An exposed β-sheet poses a mixed chemical problem: a binder has to cover its hydrophobic and aromatic side chains while accommodating the hydroxyl groups among them and the acidic loops alongside. Here the sheet belongs to an acetyltransferase domain containing protein, and the binder is a helical minibinder of 86 residues. Nothing was measured, so every structure and effect below is a computed prediction.

Target sequence: MKEEFIYHKADDHTSIMTSNGEGICHVAIDKIEKSCAYIYDVSVEEKHRRKGYGNKLIEEAENVARNLGANVVSLLAEKDKFTVDWYKRKGYKPLFSDEKYITLYKNI

Starting binder: NILVRLKVLEFAVQLGLMYEYYKNGEPEKLYKALKRYLRRIKKFIEKVKDDPSVSKSILKELYDIQKEMEEVKKKFYKKYGDKYPN

Predicted starting complex, target first:
Amino acid sequence: MKEEFIYHKADDHTSIMTSNGEGICHVAIDKIEKSCAYIYDVSVEEKHRRKGYGNKLIEEAENVARNLGANVVSLLAEKDKFTVDWYKRKGYKPLFSDEKYITLYKNI
Amino acid sequence: NILVRLKVLEFAVQLGLMYEYYKNGEPEKLYKALKRYLRRIKKFIEKVKDDPSVSKSILKELYDIQKEMEEVKKKFYKKYGDKYPN
Repeated sequence: MKEEFIYHKADDHTSIMTSNGEGICHVAIDKIEKSCAYIYDVSVEEKHRRKGYGNKLIEEAENVARNLGANVVSLLAEKDKFTVDWYKRKGYKPLFSDEKYITLYKNI
Repeated sequence: NILVRLKVLEFAVQLGLMYEYYKNGEPEKLYKALKRYLRRIKKFIEKVKDDPSVSKSILKELYDIQKEMEEVKKKFYKKYGDKYPN
């Protein structure tokens, strides 16, 4: 049984929200190269960050992207060591960065 | 080549969010997005403009997105410029 998520499909993205409303993200598929997806506006309430909700939310975003036909996803993360290491443990690799942010990607 | 496609998608989504922030009257979010993403897309274009693996059509998409972000910036300062430094 998958975790309880609520989905909203719009024309240009799919929103994924935890059933308690405290975790959310969005998935967009490229209109030209439909194998490419972008996960954005990932938000987990601070009190739930250490309970694995972030893991489940990102895993579900990857599943949604995969089901929509993507085989690669990217996202933008803050460049602090904890956040970057967290995504690297999930299989994300660096793509592009600036002073404060890094684009990470993963073959799914 | 696919990795550049991912960045184009990122910028396109961010432009869409800028339009949304403008239409919904969210000037704080729009101000932050404009400052951040106009700098980022300029840097990325400079990084890839001479890369032979990047097609002319991809580069045109990047320039078109940048141009649209600049147009949103003009609308933003016309409406909110007395409150936000350029």

Helix 1 of the binder lies across the sheet, placing Leu3, Leu6 and Leu9 on a surface that includes target Cys36, Tyr38, Leu95 and Tyr105. Helix 2 reaches target Phe96, Asp98 and Tyr101. Each trial makes one substitution in the template, meaning the best design so far.

Trial 1 is E61Q, in helix 3, and predicted affinity falls far below that of the template. Both glutamate and glutamine only graze target Ile32, so the contacts do not explain the drop. The two are similar in size, which suggests that the lost negative charge matters.

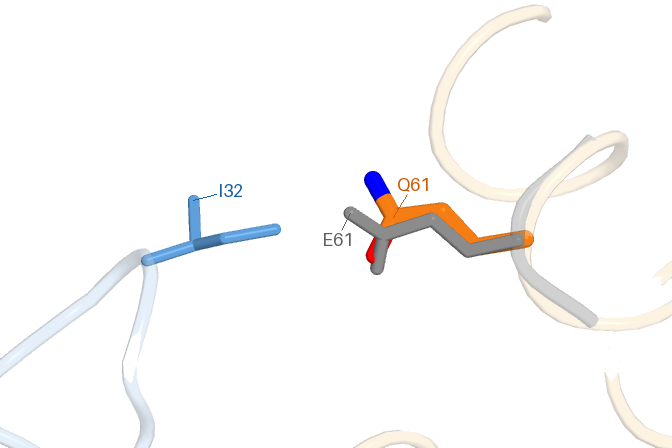
E61Q near target Ile32, with the old side chain in gray, the new one in orange and the target in blue. The close-ups each come from a single predicted structure, whose polar contacts are dashed; a bond that most other predictions lack is treated as absent in the text.

Trial 2 makes I2K, at the start of helix 1, and the computed strength of binding holds about steady. Isoleucine rests against target Glu33 and Cys36, while lysine keeps the Cys36 contact and hydrogen bonds to target Ser35 and Asn71. Polar contacts apparently compensate for the lost packing, and the template keeps Ile2.

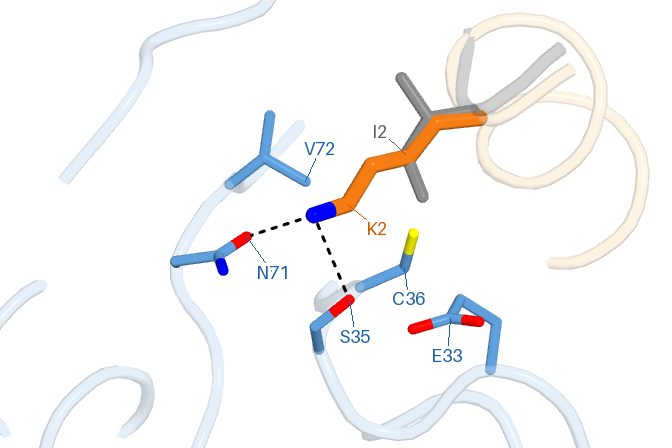
I2K with target Glu33, Ser35, Cys36 and Asn71.

In trial 3, E61P, the modelled grip on the target loosens sharply. Glutamate makes only glancing contact with target Ile32, and the proline variant cannot be placed reliably. Proline removes the charge and lacks a backbone NH, so it may also disturb helix 3.

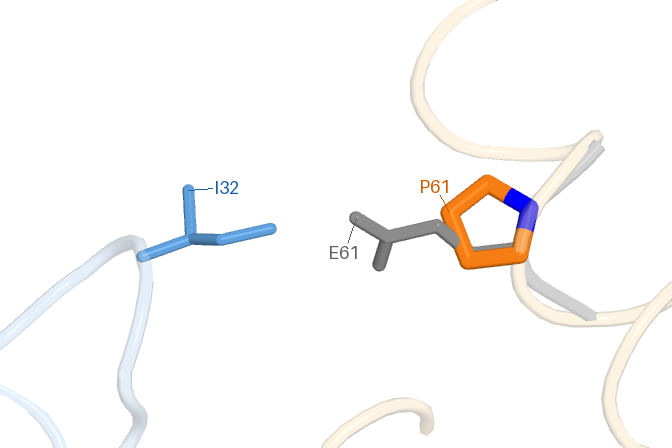
E61P laid onto the template's pose, near target Ile32.

Trial 4 is R5H, in helix 1, and predicted affinity stands below the template's. Arginine forms a salt bridge with target Asp30 and lies along Ile32 and Glu33 in the same loop. Histidine retains only the Glu33 contact, probably because it is too short and too seldom charged to do the same job.

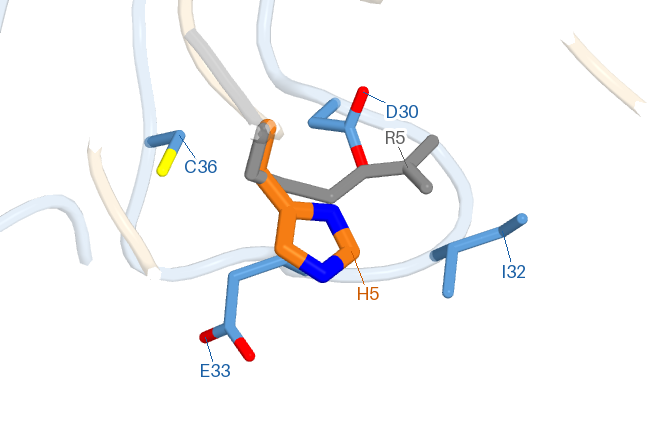
R5H with target Asp30, Ile32 and Glu33.

With E10Y in trial 5, the expected strength of binding shrinks greatly. This helix 1 glutamate sits against target Tyr38 and hydrogen bonds to target Thr103. The tyrosine variant yields no trustworthy arrangement of the complex, so one can only infer that a bulky ring is a poor replacement for the carboxylate here.

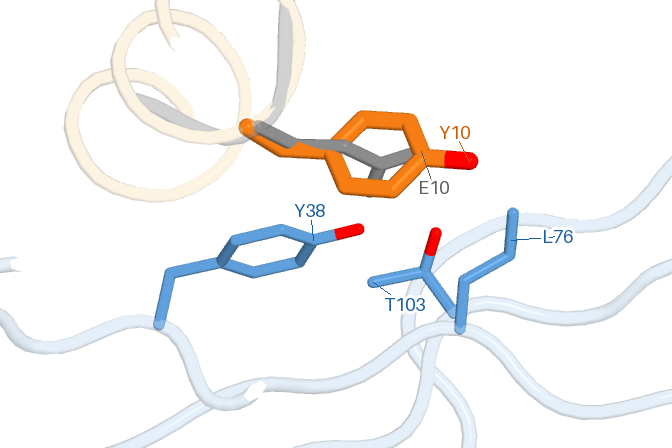
E10Y laid onto the template's pose, with target Tyr38, Leu76 and Thr103.

Trial 6 introduces L3F in helix 1, and the predicted grip neither tightens nor loosens appreciably. Phenylalanine covers target Leu95 and Tyr105 just as leucine does, although binder Leu6 loses its own contact with Tyr105. The patch seems to accept a larger hydrophobic group without rewarding it, and Leu3 stays.

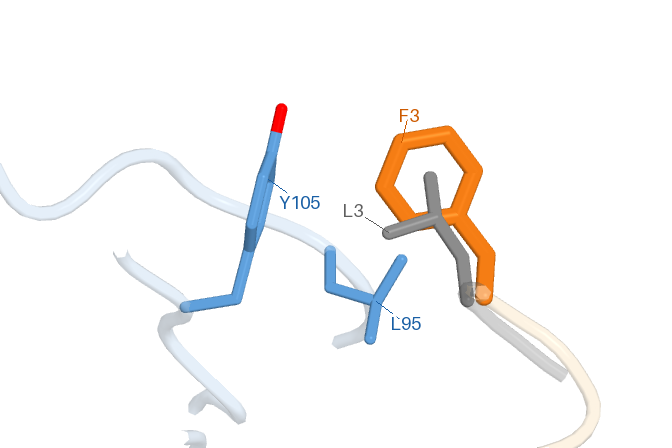
L3F with target Leu95 and Tyr105.

Trial 7 is E61K, and computed affinity comes out below that of the template. Lysine brushes target Ile32 as lightly as glutamate does. The result fits a preference for negative charge, but reversing the charge costs less than neutralizing it with glutamine, so simple electrostatics cannot be the whole explanation.

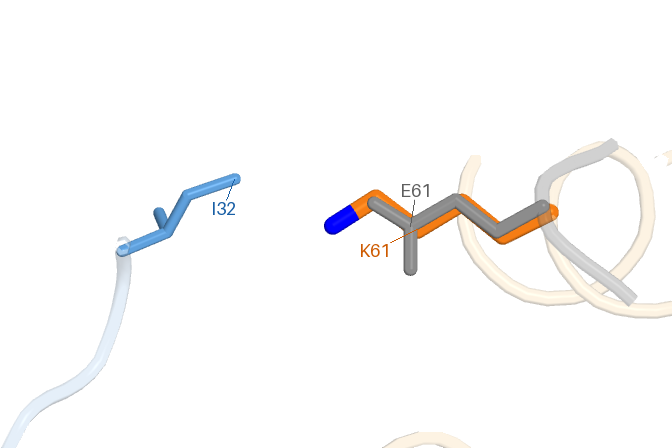
E61K near target Ile32.

For M18I in trial 8, the predicted strength of binding grows. Neither side chain at this helix 1 position makes lasting contact with the target, so the interface offers no explanation. The more rigid isoleucine might help the binder's own packing. This variant becomes the template.

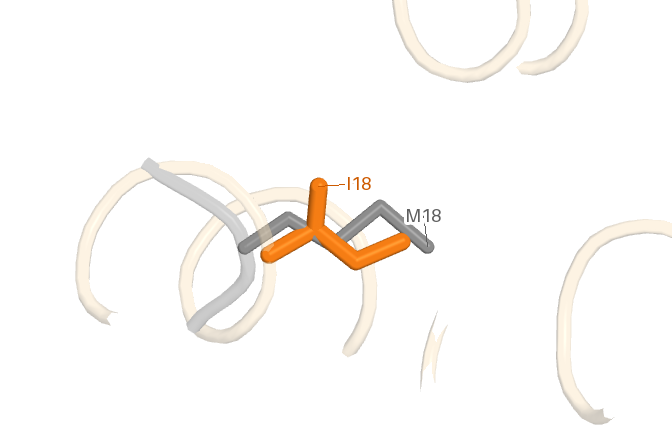
M18I, with no target residue close enough to be drawn.

Trial 9 makes K7M, in helix 1, and the modelled grip tightens. Lysine lies against target Leu95, Phe96 and Thr103 and hydrogen bonds to the threonine. Methionine touches all three without that bond, and plausibly suits this largely hydrophobic patch because it brings no charge to be pulled out of water.

Changes elsewhere may contribute too. Binder Gln14 gains a hydrogen bond to target Tyr38, binder Tyr37 meets target Leu76, and binder Lys43 trades a salt bridge with target Glu99 for a hydrogen bond to the backbone of target Ser97. The template now carries M18I and K7M.

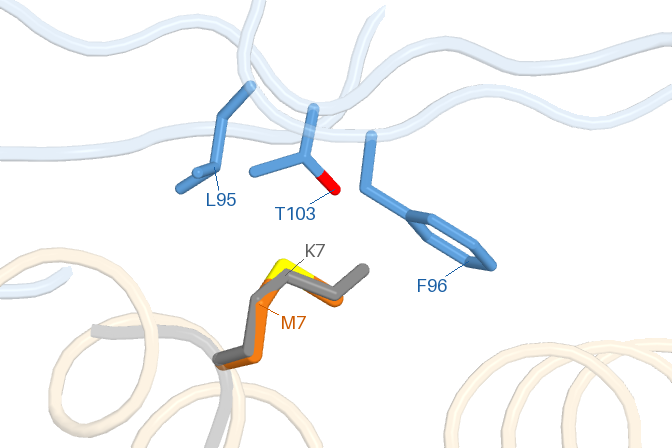
K7M with target Leu95, Phe96 and Thr103.

Trial 10 is R40F, in helix 2, and predicted affinity stands roughly level with the template's. In this template, arginine contacts target Phe96, forms a salt bridge with Asp98 and hydrogen bonds to Thr103. Phenylalanine gives up the polar bonds and settles against target Leu76, Phe96, Ser97 and Asp98. The broader packing may offset the loss, but the substitution is not kept.

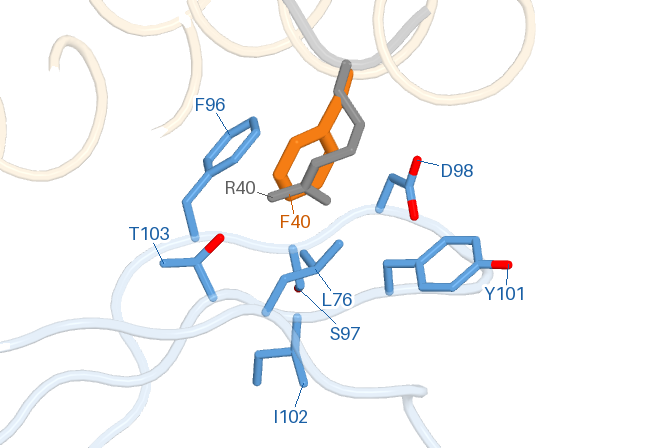
R40F with target Leu76, Phe96, Ser97, Asp98 and Thr103.

With E61D in trial 11, the computed strength of binding persists. Aspartate, like glutamate, only skims target Ile32. Since glutamine, proline and lysine all fare worse, albeit on an earlier template, the carboxylate seems to matter more than side chain length, perhaps through an effect within the binder. Glu61 stays.

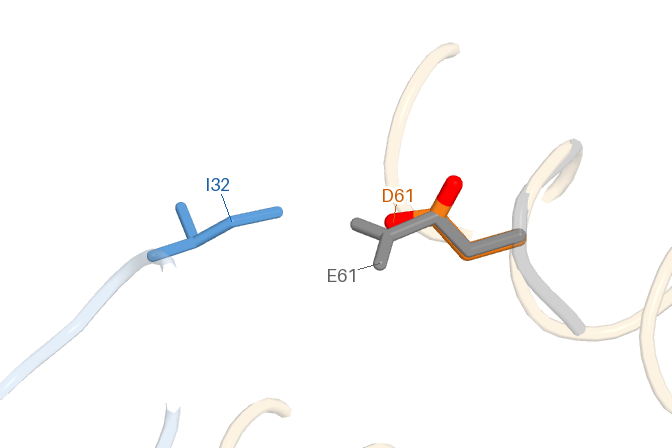
E61D near target Ile32.

Trial 12 makes F44M, in helix 2, and the expected grip is essentially unchanged. Both side chains lean on target Phe96, which suggests that hydrophobic contact is enough here without a second aromatic ring. The template retains Phe44.

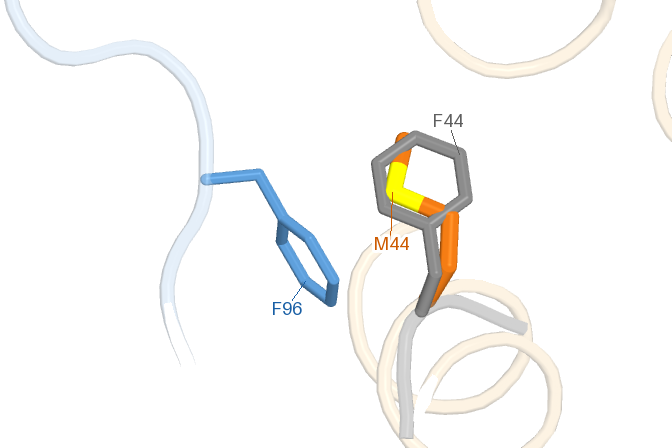
F44M with target Phe96.

Trial 13 is R40M, and modelled affinity is on a par with the template's. Methionine loses arginine's bonds to target Asp98 and Thr103, keeps Phe96 and adds Leu76. As with phenylalanine, nonpolar contact appears to be an even trade for the polar bonds, and the template is unchanged.

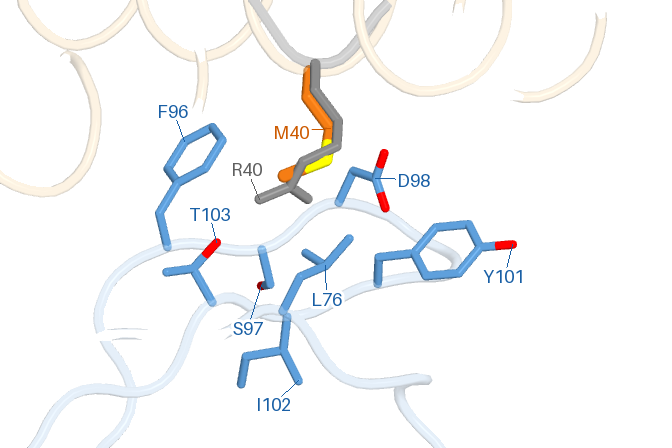
R40M with target Leu76, Phe96, Asp98 and Thr103.

For L6W in trial 14, the predicted strength of binding shrinks. This helix 1 leucine nestles among target Cys36, Val72, Ser74, Leu95 and Tyr105, and tryptophan keeps all but Ser74. Although binder Glu10 gains packing against target Thr103, binder Ile2 loses target Glu33 and Cys36, and binder Leu3 loses target Tyr105. The large indole probably props the start of the helix away from the sheet.

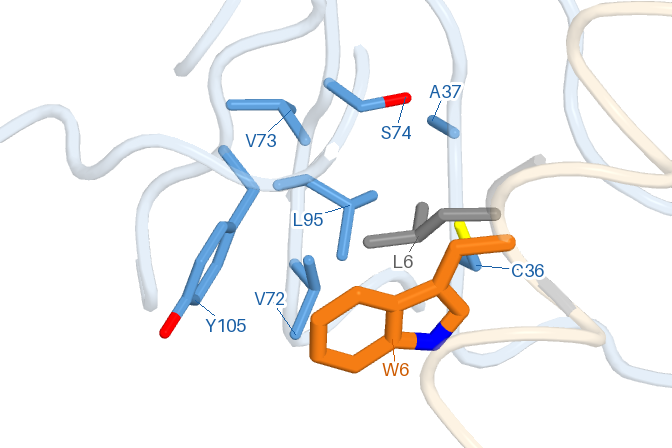
L6W with target Cys36, Val72, Ser74, Leu95 and Tyr105.

Trial 15 introduces R40I, and the computed grip stays about as firm as before. Of arginine's target partners, isoleucine keeps only Phe96, and binder Lys43 also loses its bond to target Ser97. With no Leu76 contact to compensate this time, the salt bridge from position 40 looks dispensable. The template still keeps Arg40.

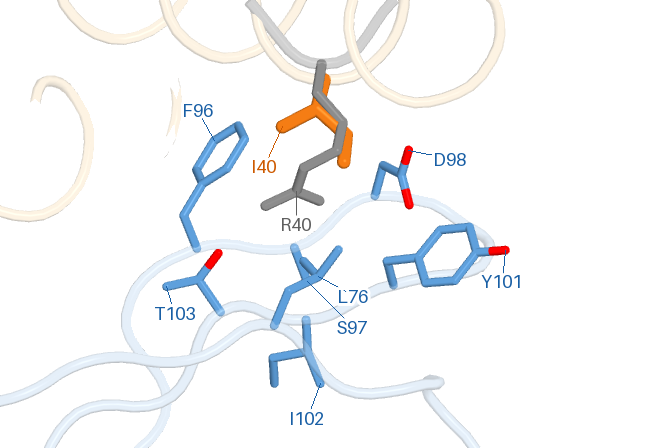
R40I with target Leu76, Phe96, Ser97 and Asp98.

Trial 16 is Y21F, in helix 1, and predicted affinity remains about level with the template's. Neither ring has a stable contact with the target. Among other shifts, binder Gln14 and Tyr37 lose their contacts with target Tyr38 and Leu76, hinting that neither those contacts nor the removed hydroxyl is essential. The substitution is not carried forward.

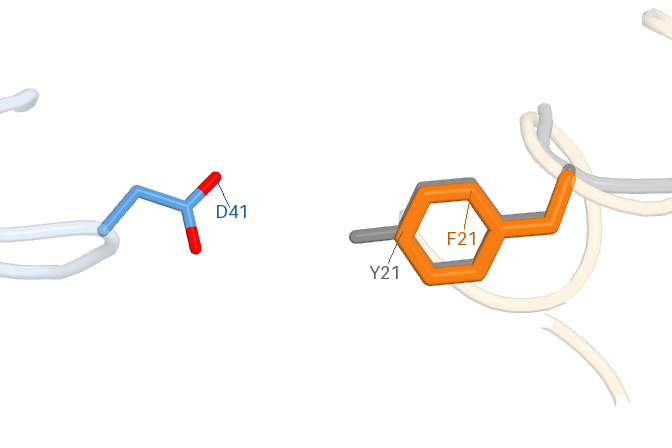
Y21F with target Asp41.

The best design overall is the starting binder with M18I and K7M. It is predicted to bind far better than the start, and its interface is modelled with confidence.

Final binder: NILVRLMVLEFAVQLGLIYEYYKNGEPEKLYKALKRYLRRIKKFIEKVKDDPSVSKSILKELYDIQKEMEEVKKKFYKKYGDKYPN

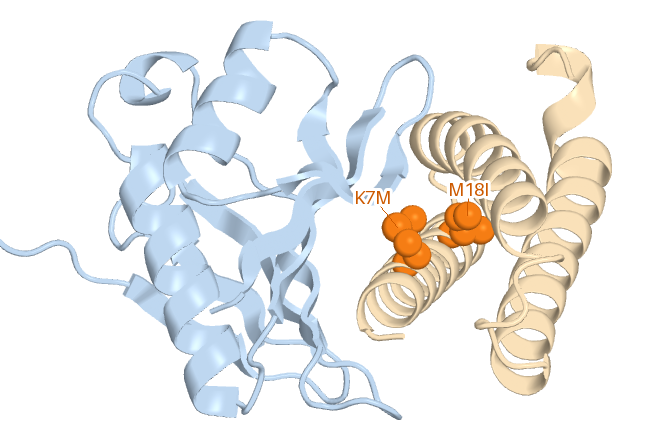
The final complex, with the target in pale blue, the binder in pale orange, and binder Met7 and Ile18 as orange spheres.

For this target, the predictions favor a helix that lays medium-sized hydrophobic side chains on the sheet. That means leucine at binder position 6 and methionine at 7, over target Leu95 and its neighbors, supported by binder Leu9, Val13 and Leu17, which were not varied. They also favor two polar anchors: binder Arg5 for target Asp30, and binder Glu10 for target Thr103.

There is more freedom around this core. Binder position 2 takes isoleucine or lysine, and position 3 leucine or phenylalanine. Over target Phe96, position 40 takes arginine or any of the hydrophobic residues tried, and position 44 phenylalanine or methionine. Away from the main interface, the predictions prefer isoleucine to methionine at 18 and an acidic residue at 61. The changes to avoid are histidine at 5, tryptophan at 6, a return to lysine at 7, tyrosine at 10 and loss of the carboxylate at 61.